Reshaping a minibinder for a DksA/TraR zinc finger protein

A leucine stands among lysine, glutamine and histidine neighbours on a helix of the target, a zinc finger DksA/TraR C4-type domain-containing protein from Gammaproteobacteria.

Target sequence: MVRSMEKLSTEQLSTLQQKLNQQKKHLTYSLHRLADSCKPVPLDQQAQGRVTRIDAIQQQKMASANQSAQEASLKLTLQALHRLETNDYGYCERCDDLIYFARLEIKPEAKYCIKCQSTLETPQDRH

Starting binder, 63 residues: DNDEFLFKDEDFLEVLVKIIRAKAGKKDRDKAAKKVVRKFFGDDISSKLFKKGLKKIRKMLAA

Computed backbone of the complex, before any changes:
Amino acid sequence: MVRSMEKLSTEQLSTLQQKLNQQKKHLTYSLHRLADSCKPVPLDQQAQGRVTRIDAIQQQKMASANQSAQEASLKLTLQALHRLETNDYGYCERCDDLIYFARLEIKPEAKYCIKCQSTLETPQDRH
Amino acid sequence: DNDEFLFKDEDFLEVLVKIIRAKAGKKDRDKAAKKVVRKFFGDDISSKLFKKGLKKIRKMLAA
């Protein structure tokens, strides 16, 4: 018998579902807080004497970047929870191979196996 | 690739509504709503799904 593809056990799926639900709660809470921090604020009204407009713009830019990263993570988390509901969880969306439990234990929202993820992260045009 | 289920998750929609309200005042909210929906679902979202999702978000923003 060739090495069996390690289908996720019921216990492994339960663990990953719990991780994904906790992750959804944390991201939802964090995004609610970040949304308050990223409100468009008149920079003139927020100036503190010596605070420059550039410093205020830079702080707003950093908050917006963090918000965007957490928004992307939330989408991936919800997609993974949906795959659990439809019994499609644990398969690479590019090659259809099983994703190792060790990878999902670290990143339960992963869509791709390690190999396919590496391929997607390699830029084609870096001239 | 069918992300329609995202528009059925009320907790997710509340997050989107809060993000939209934080990005824009009442005057610019519809434009911000379109940008947020496209950001989460991609520029290649079907026209039908985009309109359906946007209609739901608009209803929540009006409440």

Every structure and binding outcome here is computed rather than measured. Residues belong to the binder unless assigned to the target.

Trial 1. Q: The starting design has no reliably modelled position on the target. Would I regret ordering glutamate in place of Asp30 and arginine in place of Lys39, both in helix 3? A: No, predicted binding improves, and this becomes the working design. Arg39 forms a salt bridge with target Glu71, while Glu30 makes no lasting contact. Arginine's reach may help anchor the binder, though neither substitution is tried alone.

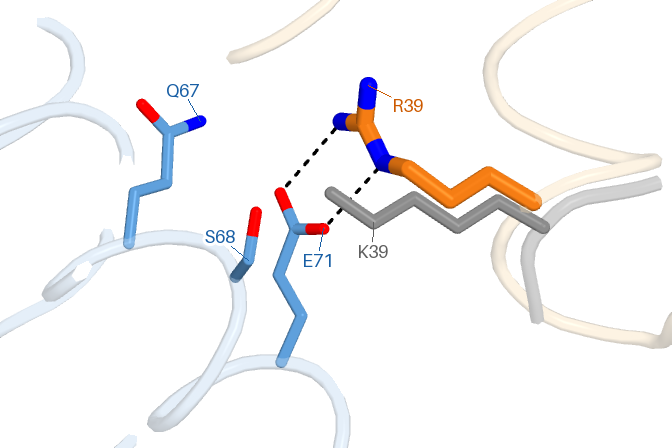
Arginine (orange) in place of Lys39 (gray), with target Gln67, Ser68 and Glu71 (blue). Throughout, dashed lines are the polar contacts of just the one model drawn; some don't hold up in repeat predictions, and the text doesn't count them.

Trial 2. Q: How do valine in place of Asn2, leucine in place of Phe12 and leucine in place of Ile19 look? Asn2, in helix 1, has no stable contact; in helix 2, Phe12 meets target Leu74 and Leu78, and Ile19 target Glu71. A: Very promising: predicted binding improves greatly, and all three are kept. Val2 rests on target Gln79 and His82, Leu12 on target Leu78, and Leu19 on target Gln67 and Glu71. Phe5 shifts to target Leu81 and Glu85, and Phe41 gains a backbone hydrogen bond to target Lys75, while Asp3 loses its hydrogen bond to target Gln79. Together, the new nonpolar shapes probably seat the helices better.

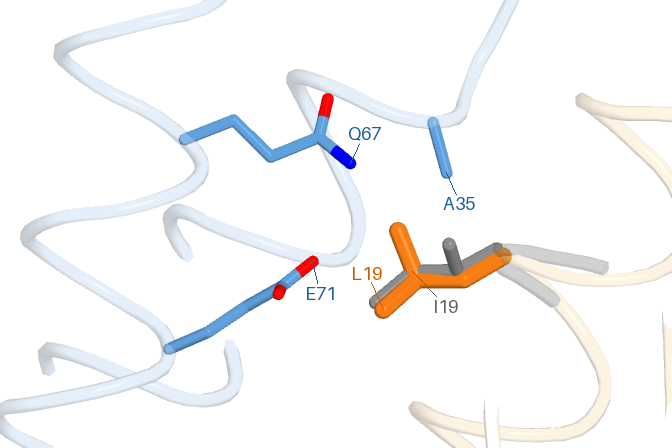
Leucine in place of Ile19, with target Ala35, Gln67 and Glu71.

Trial 3. Q: What would you expect from methionine in place of Leu6, a helix 1 residue lying against target Leu78? A: Expect stronger binding; the substitution joins the working design. Met6 keeps that contact, and Asp9, in a loop, now settles against target Lys24 and Leu78. The flexible, unbranched methionine may let its neighbours fit more closely.

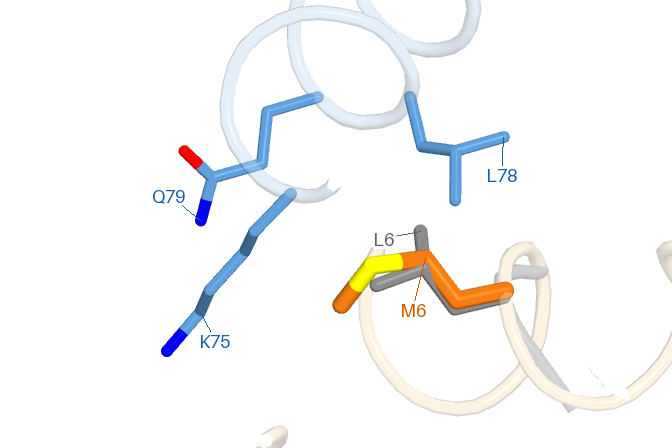
Methionine in place of Leu6, with target Lys75, Leu78 and Gln79.

Trial 4. Q: Do serine in place of Asp1 and glutamate in place of Lys23 disrupt association? Terminal Asp1 grazes target His82; Lys23, in helix 2, has no regular partner. A: No, predicted association is essentially unaffected, and neither is adopted. Ser1 still grazes the histidine, Glu23 stays unengaged, and Asp11 picks up target Thr28. Both substituted positions seem peripheral.

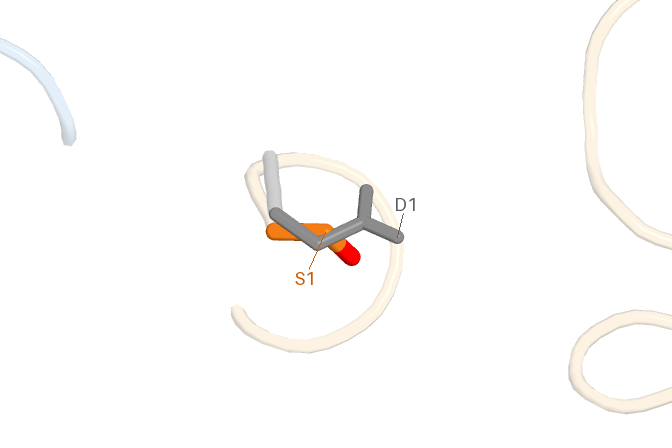
Serine in place of Asp1, with no target residue close enough to draw.

Trial 5. Q: Would aspartate in place of Val2, valine in place of Met6 and isoleucine in place of Leu19 strengthen the grip? Val2 touches target Gln79 and His82, Met6 target Leu78, and Leu19 target Ala35, Gln67 and Glu71. A: No, the predicted grip weakens greatly, and the working design stands. No dependable complex emerges. Charge at position 2, or stiff beta-branched side chains at 6 and 19, may spoil the fit.

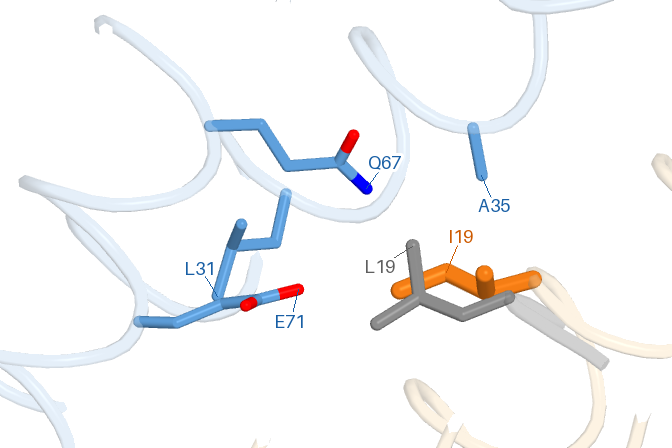
Isoleucine in place of Leu19, with target Leu31, Ala35, Gln67 and Glu71.

Trial 6. Q: Would I regret phenylalanine in place of Leu12, glutamate in place of Lys18 and arginine in place of Lys55? Leu12 touches target Leu78. Lys18, in helix 2, lies along target His32 and Ala35 and pairs with target Asp36; Lys55, in helix 4, is unengaged. A: Probably; predicted binding gets much worse, and none is kept. Phe12 adds target Leu74, but Phe40 loses it. Glu18 retains only target His32, and Arg55 stays unengaged. Likely causes are aromatic crowding and like charges replacing a salt bridge.

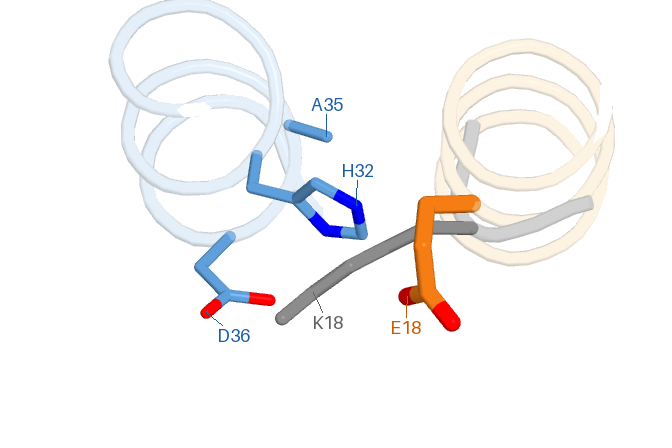
Glutamate in place of Lys18, with target His32, Ala35 and Asp36.

Trial 7. Q: How do phenylalanine in place of Leu12, arginine in place of Glu14 and arginine in place of Lys34 look? In helix 2, Leu12 meets target Leu78 and Glu14 brushes target His32; Lys34, in helix 3, has no lasting contact. A: Poor; predicted binding deteriorates, and all are dropped. The arginines add no contacts, and Phe12 again spans target Leu74 and Leu78. Asp11 switches its salt bridge from target Lys24 to Lys25, and Val15 loses target His32, suggesting that the ring displaces helix 2.

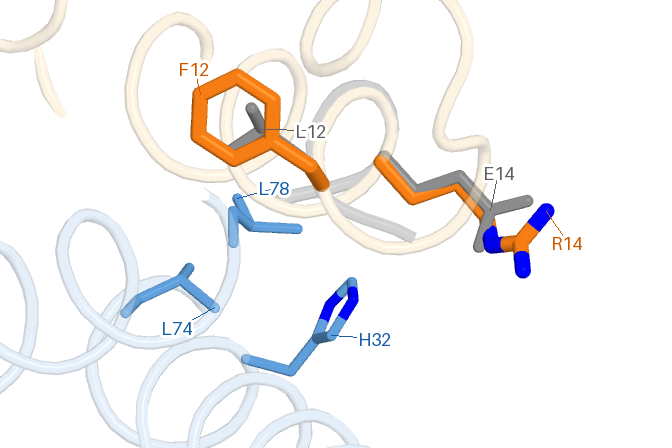
Phenylalanine in place of Leu12 and arginine in place of Glu14, with target His32, Leu74 and Leu78.

Trial 8. Q: What would you expect from arginine in place of Lys34 and proline in place of Ser47, in helix 4? Neither original consistently touches the target. A: Expect roughly unchanged binding, so the working design stays. Neither replacement engages the target, which may be why even a helix-breaking proline is tolerated.

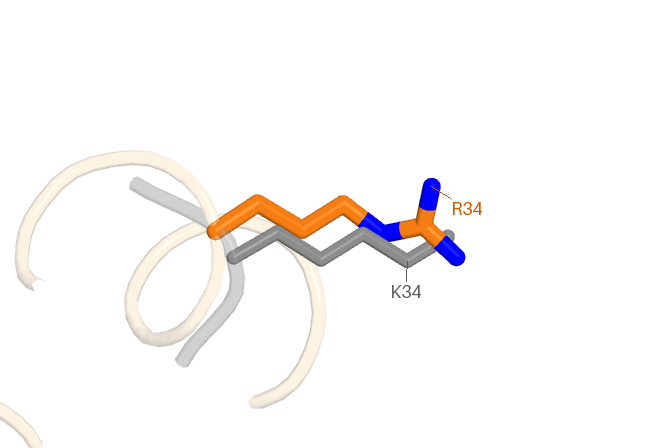
Arginine in place of Lys34, with no target residue near enough to show.

Trial 9. Q: Do arginine in place of Lys8 and methionine in place of Leu16 disrupt association? The originals, in helices 1 and 2, make no persistent target contact. A: Yes, predicted association is severely disrupted, and both are discarded. Neither newcomer engages the target, yet Asp9 loses its packing against target Lys24, and Phe40 against target Leu74 and Lys75. The effect looks indirect, perhaps through the binder's internal packing.

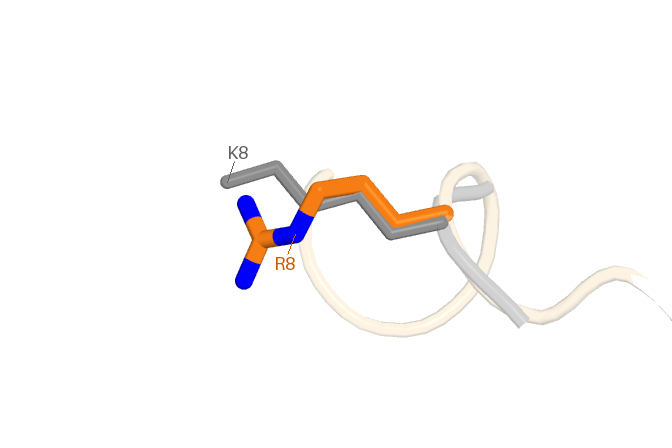
Arginine in place of Lys8, with no target residue within drawing range.

Trial 10. Q: Would glutamate in place of Asp11, alanine in place of Val15 and alanine in place of Phe41 strengthen the grip? In helix 2, Asp11 pairs with target Lys24, and Val15 nestles among target Thr28, Leu31 and His32. Phe41, in helix 3, has a backbone hydrogen bond to target Lys75. A: No, the predicted grip is far weaker, and none is retained. The binder cannot be placed reliably. The alanines probably remove supporting bulk, and the longer acid may misalign the salt bridge.

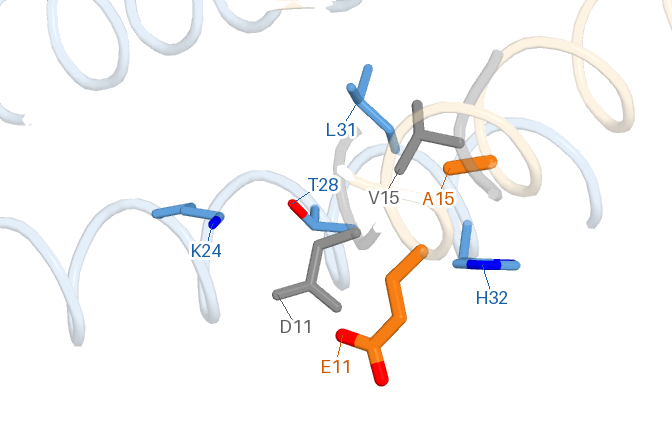
Alanine in place of Val15 and glutamate in place of Asp11, with target Lys24, Thr28, Leu31 and His32.

Trial 11. Q: Would I regret ordering methionine in place of Phe50, a helix 4 residue without stable target contact? A: Probably; predicted binding gets worse, so phenylalanine stays. Met50 is equally unengaged, and Ala22 loses target Ala35. The contacts explain little; the ring may brace the fold.

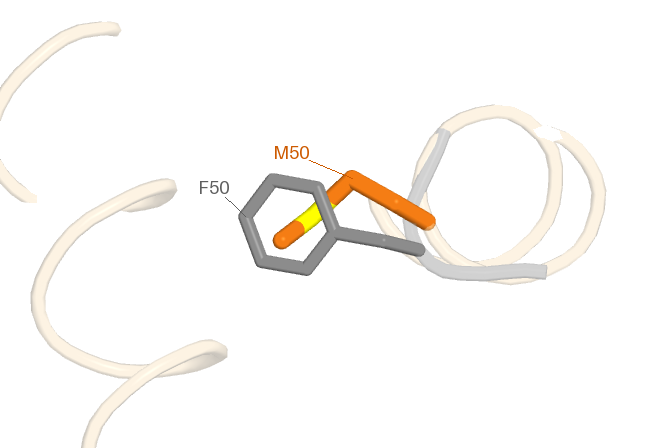
Methionine in place of Phe50, with no target residue close enough to appear.

Trial 12. Q: How do asparagine in place of Asp9, leucine in place of Lys18 and threonine in place of Leu19 look? Asp9 and Lys18 form salt bridges with target Lys24 and Asp36 respectively; Leu19 covers target Ala35, Gln67 and Glu71. A: Very poor; predicted binding deteriorates sharply, and the working design stands. Asn9 only skims target Lys24 and Leu78, Leu18 keeps the packing without the bridge, and Thr19 trades packing for a hydrogen bond to target Gln67. Asp11 also loses target Lys24. Lost charge pairing and nonpolar cover probably outweigh the new bond.

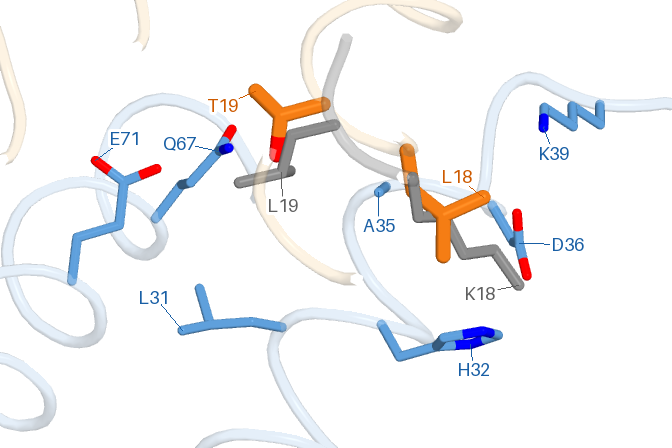
Leucine in place of Lys18 and threonine in place of Leu19, with target residues including His32, Ala35, Asp36 and Gln67.

Trial 13. Q: What would you expect from arginine in place of Glu14, isoleucine in place of Val15 and phenylalanine in place of Leu19? Glu14 brushes target His32; Val15 meets target Thr28, Leu31 and His32; Leu19 meets target Ala35, Gln67 and Glu71. A: Expect similar binding; none is carried forward. Arg14 and Ile15 keep their predecessors' contacts. Phe19 gives up target Glu71 and gains target Leu31, Leu34 and Cys38, while Asp9 and Asp11 lose packing against target Lys24. Gains and losses plausibly cancel.

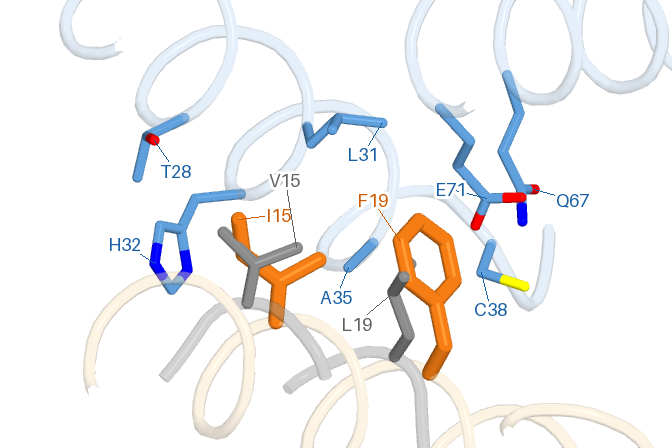
Phenylalanine in place of Leu19 and isoleucine in place of Val15, with target residues including Thr28, Leu31, Ala35 and Cys38.

Trial 14. Q: Do alanine in place of Val17, glutamate in place of Lys18 and arginine in place of Lys34 disrupt association? Val17, in helix 2, and Lys34 are unengaged; Lys18 meets target His32, Ala35 and Asp36. A: Yes, predicted association suffers, and all are set aside. Ala17 and Arg34 gain nothing, and Glu18 again keeps only target His32. Charge reversal is the likeliest cause, though Ala17 may contribute.

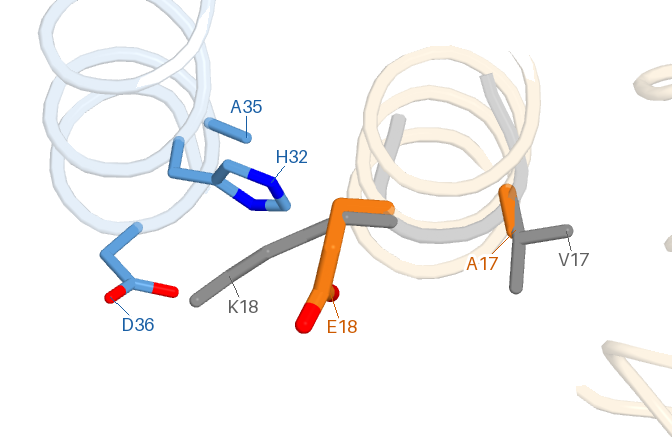
Glutamate in place of Lys18 and alanine in place of Val17, with target His32, Ala35 and Asp36.

Trial 15. Q: Would arginine in place of Glu14, which brushes target His32, strengthen the grip by itself? A: No, predicted binding stays roughly where it was, and Glu14 remains. Arg14 touches the histidine just as lightly, so charge seems unimportant here. Together with trial 8, this points to Phe12 as the liability in trial 7.

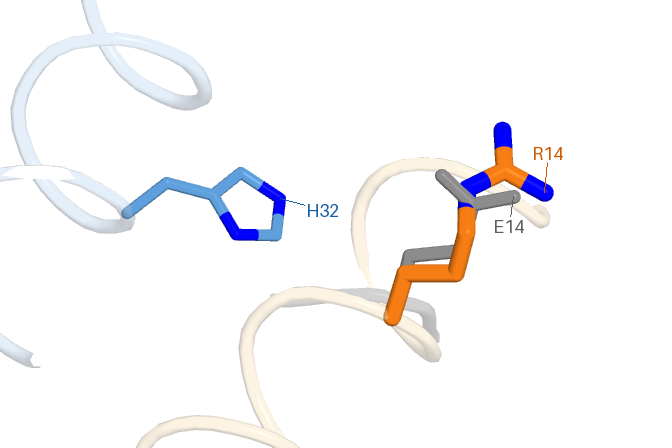
Arginine in place of Glu14, with target His32.

Trial 16. Q: Would I regret aspartate in place of Val2, serine in place of Val15 and isoleucine in place of Leu49? Val2 touches target Gln79 and His82, and Val15 target Thr28, Leu31 and His32; Leu49, in helix 4, is unengaged. A: Probably; predicted binding gets far worse, and none is kept. No trustworthy bound arrangement appears. Polar groups probably suit the valines' packing sites poorly, though the individual effects cannot be separated.

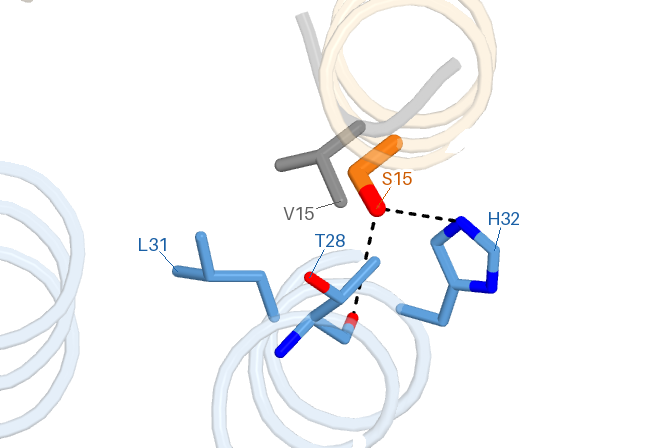
Serine in place of Val15, with target Thr28, Leu31 and His32.

The best design overall comes from trial 3 and carries Val2, Met6, Leu12, Leu19, Glu30 and Arg39. It is predicted to bind far better than the start, through a confidently modelled interface.

Final sequence: DVDEFMFKDEDLLEVLVKLIRAKAGKKDREKAAKKVVRRFFGDDISSKLFKKGLKKIRKMLAA

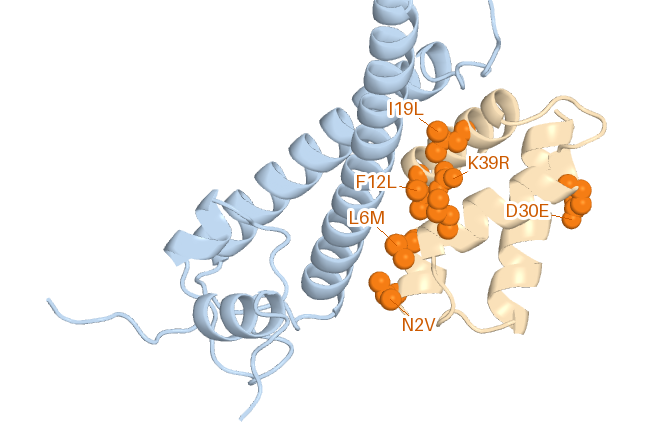
The final complex, with the target pale blue, the binder pale orange and side chains that differ from the start as orange spheres.

The predictions favor nonpolar side chains fitted to the target's helices: methionine at 6 and leucine at 12 around target Leu78, Val2 and Phe5 by target His82, and valine or isoleucine at 15 against target Leu31. Position 19 suits leucine, with phenylalanine apparently tolerated, while Phe40 and Phe41 make backbone hydrogen bonds to target Lys75. Around this packing they favor complementary charges: Asp9 and Asp11 for target Lys24, Lys18 for target Asp36, and Arg39 for target Glu71.

They disfavor methionine at 50, although that position lies outside the interface. Judging only from combined substitutions, they also argue against acids at 2 or 18, phenylalanine at 12, alanine or serine at 15, isoleucine or threonine at 19, and Arg8 together with Met16.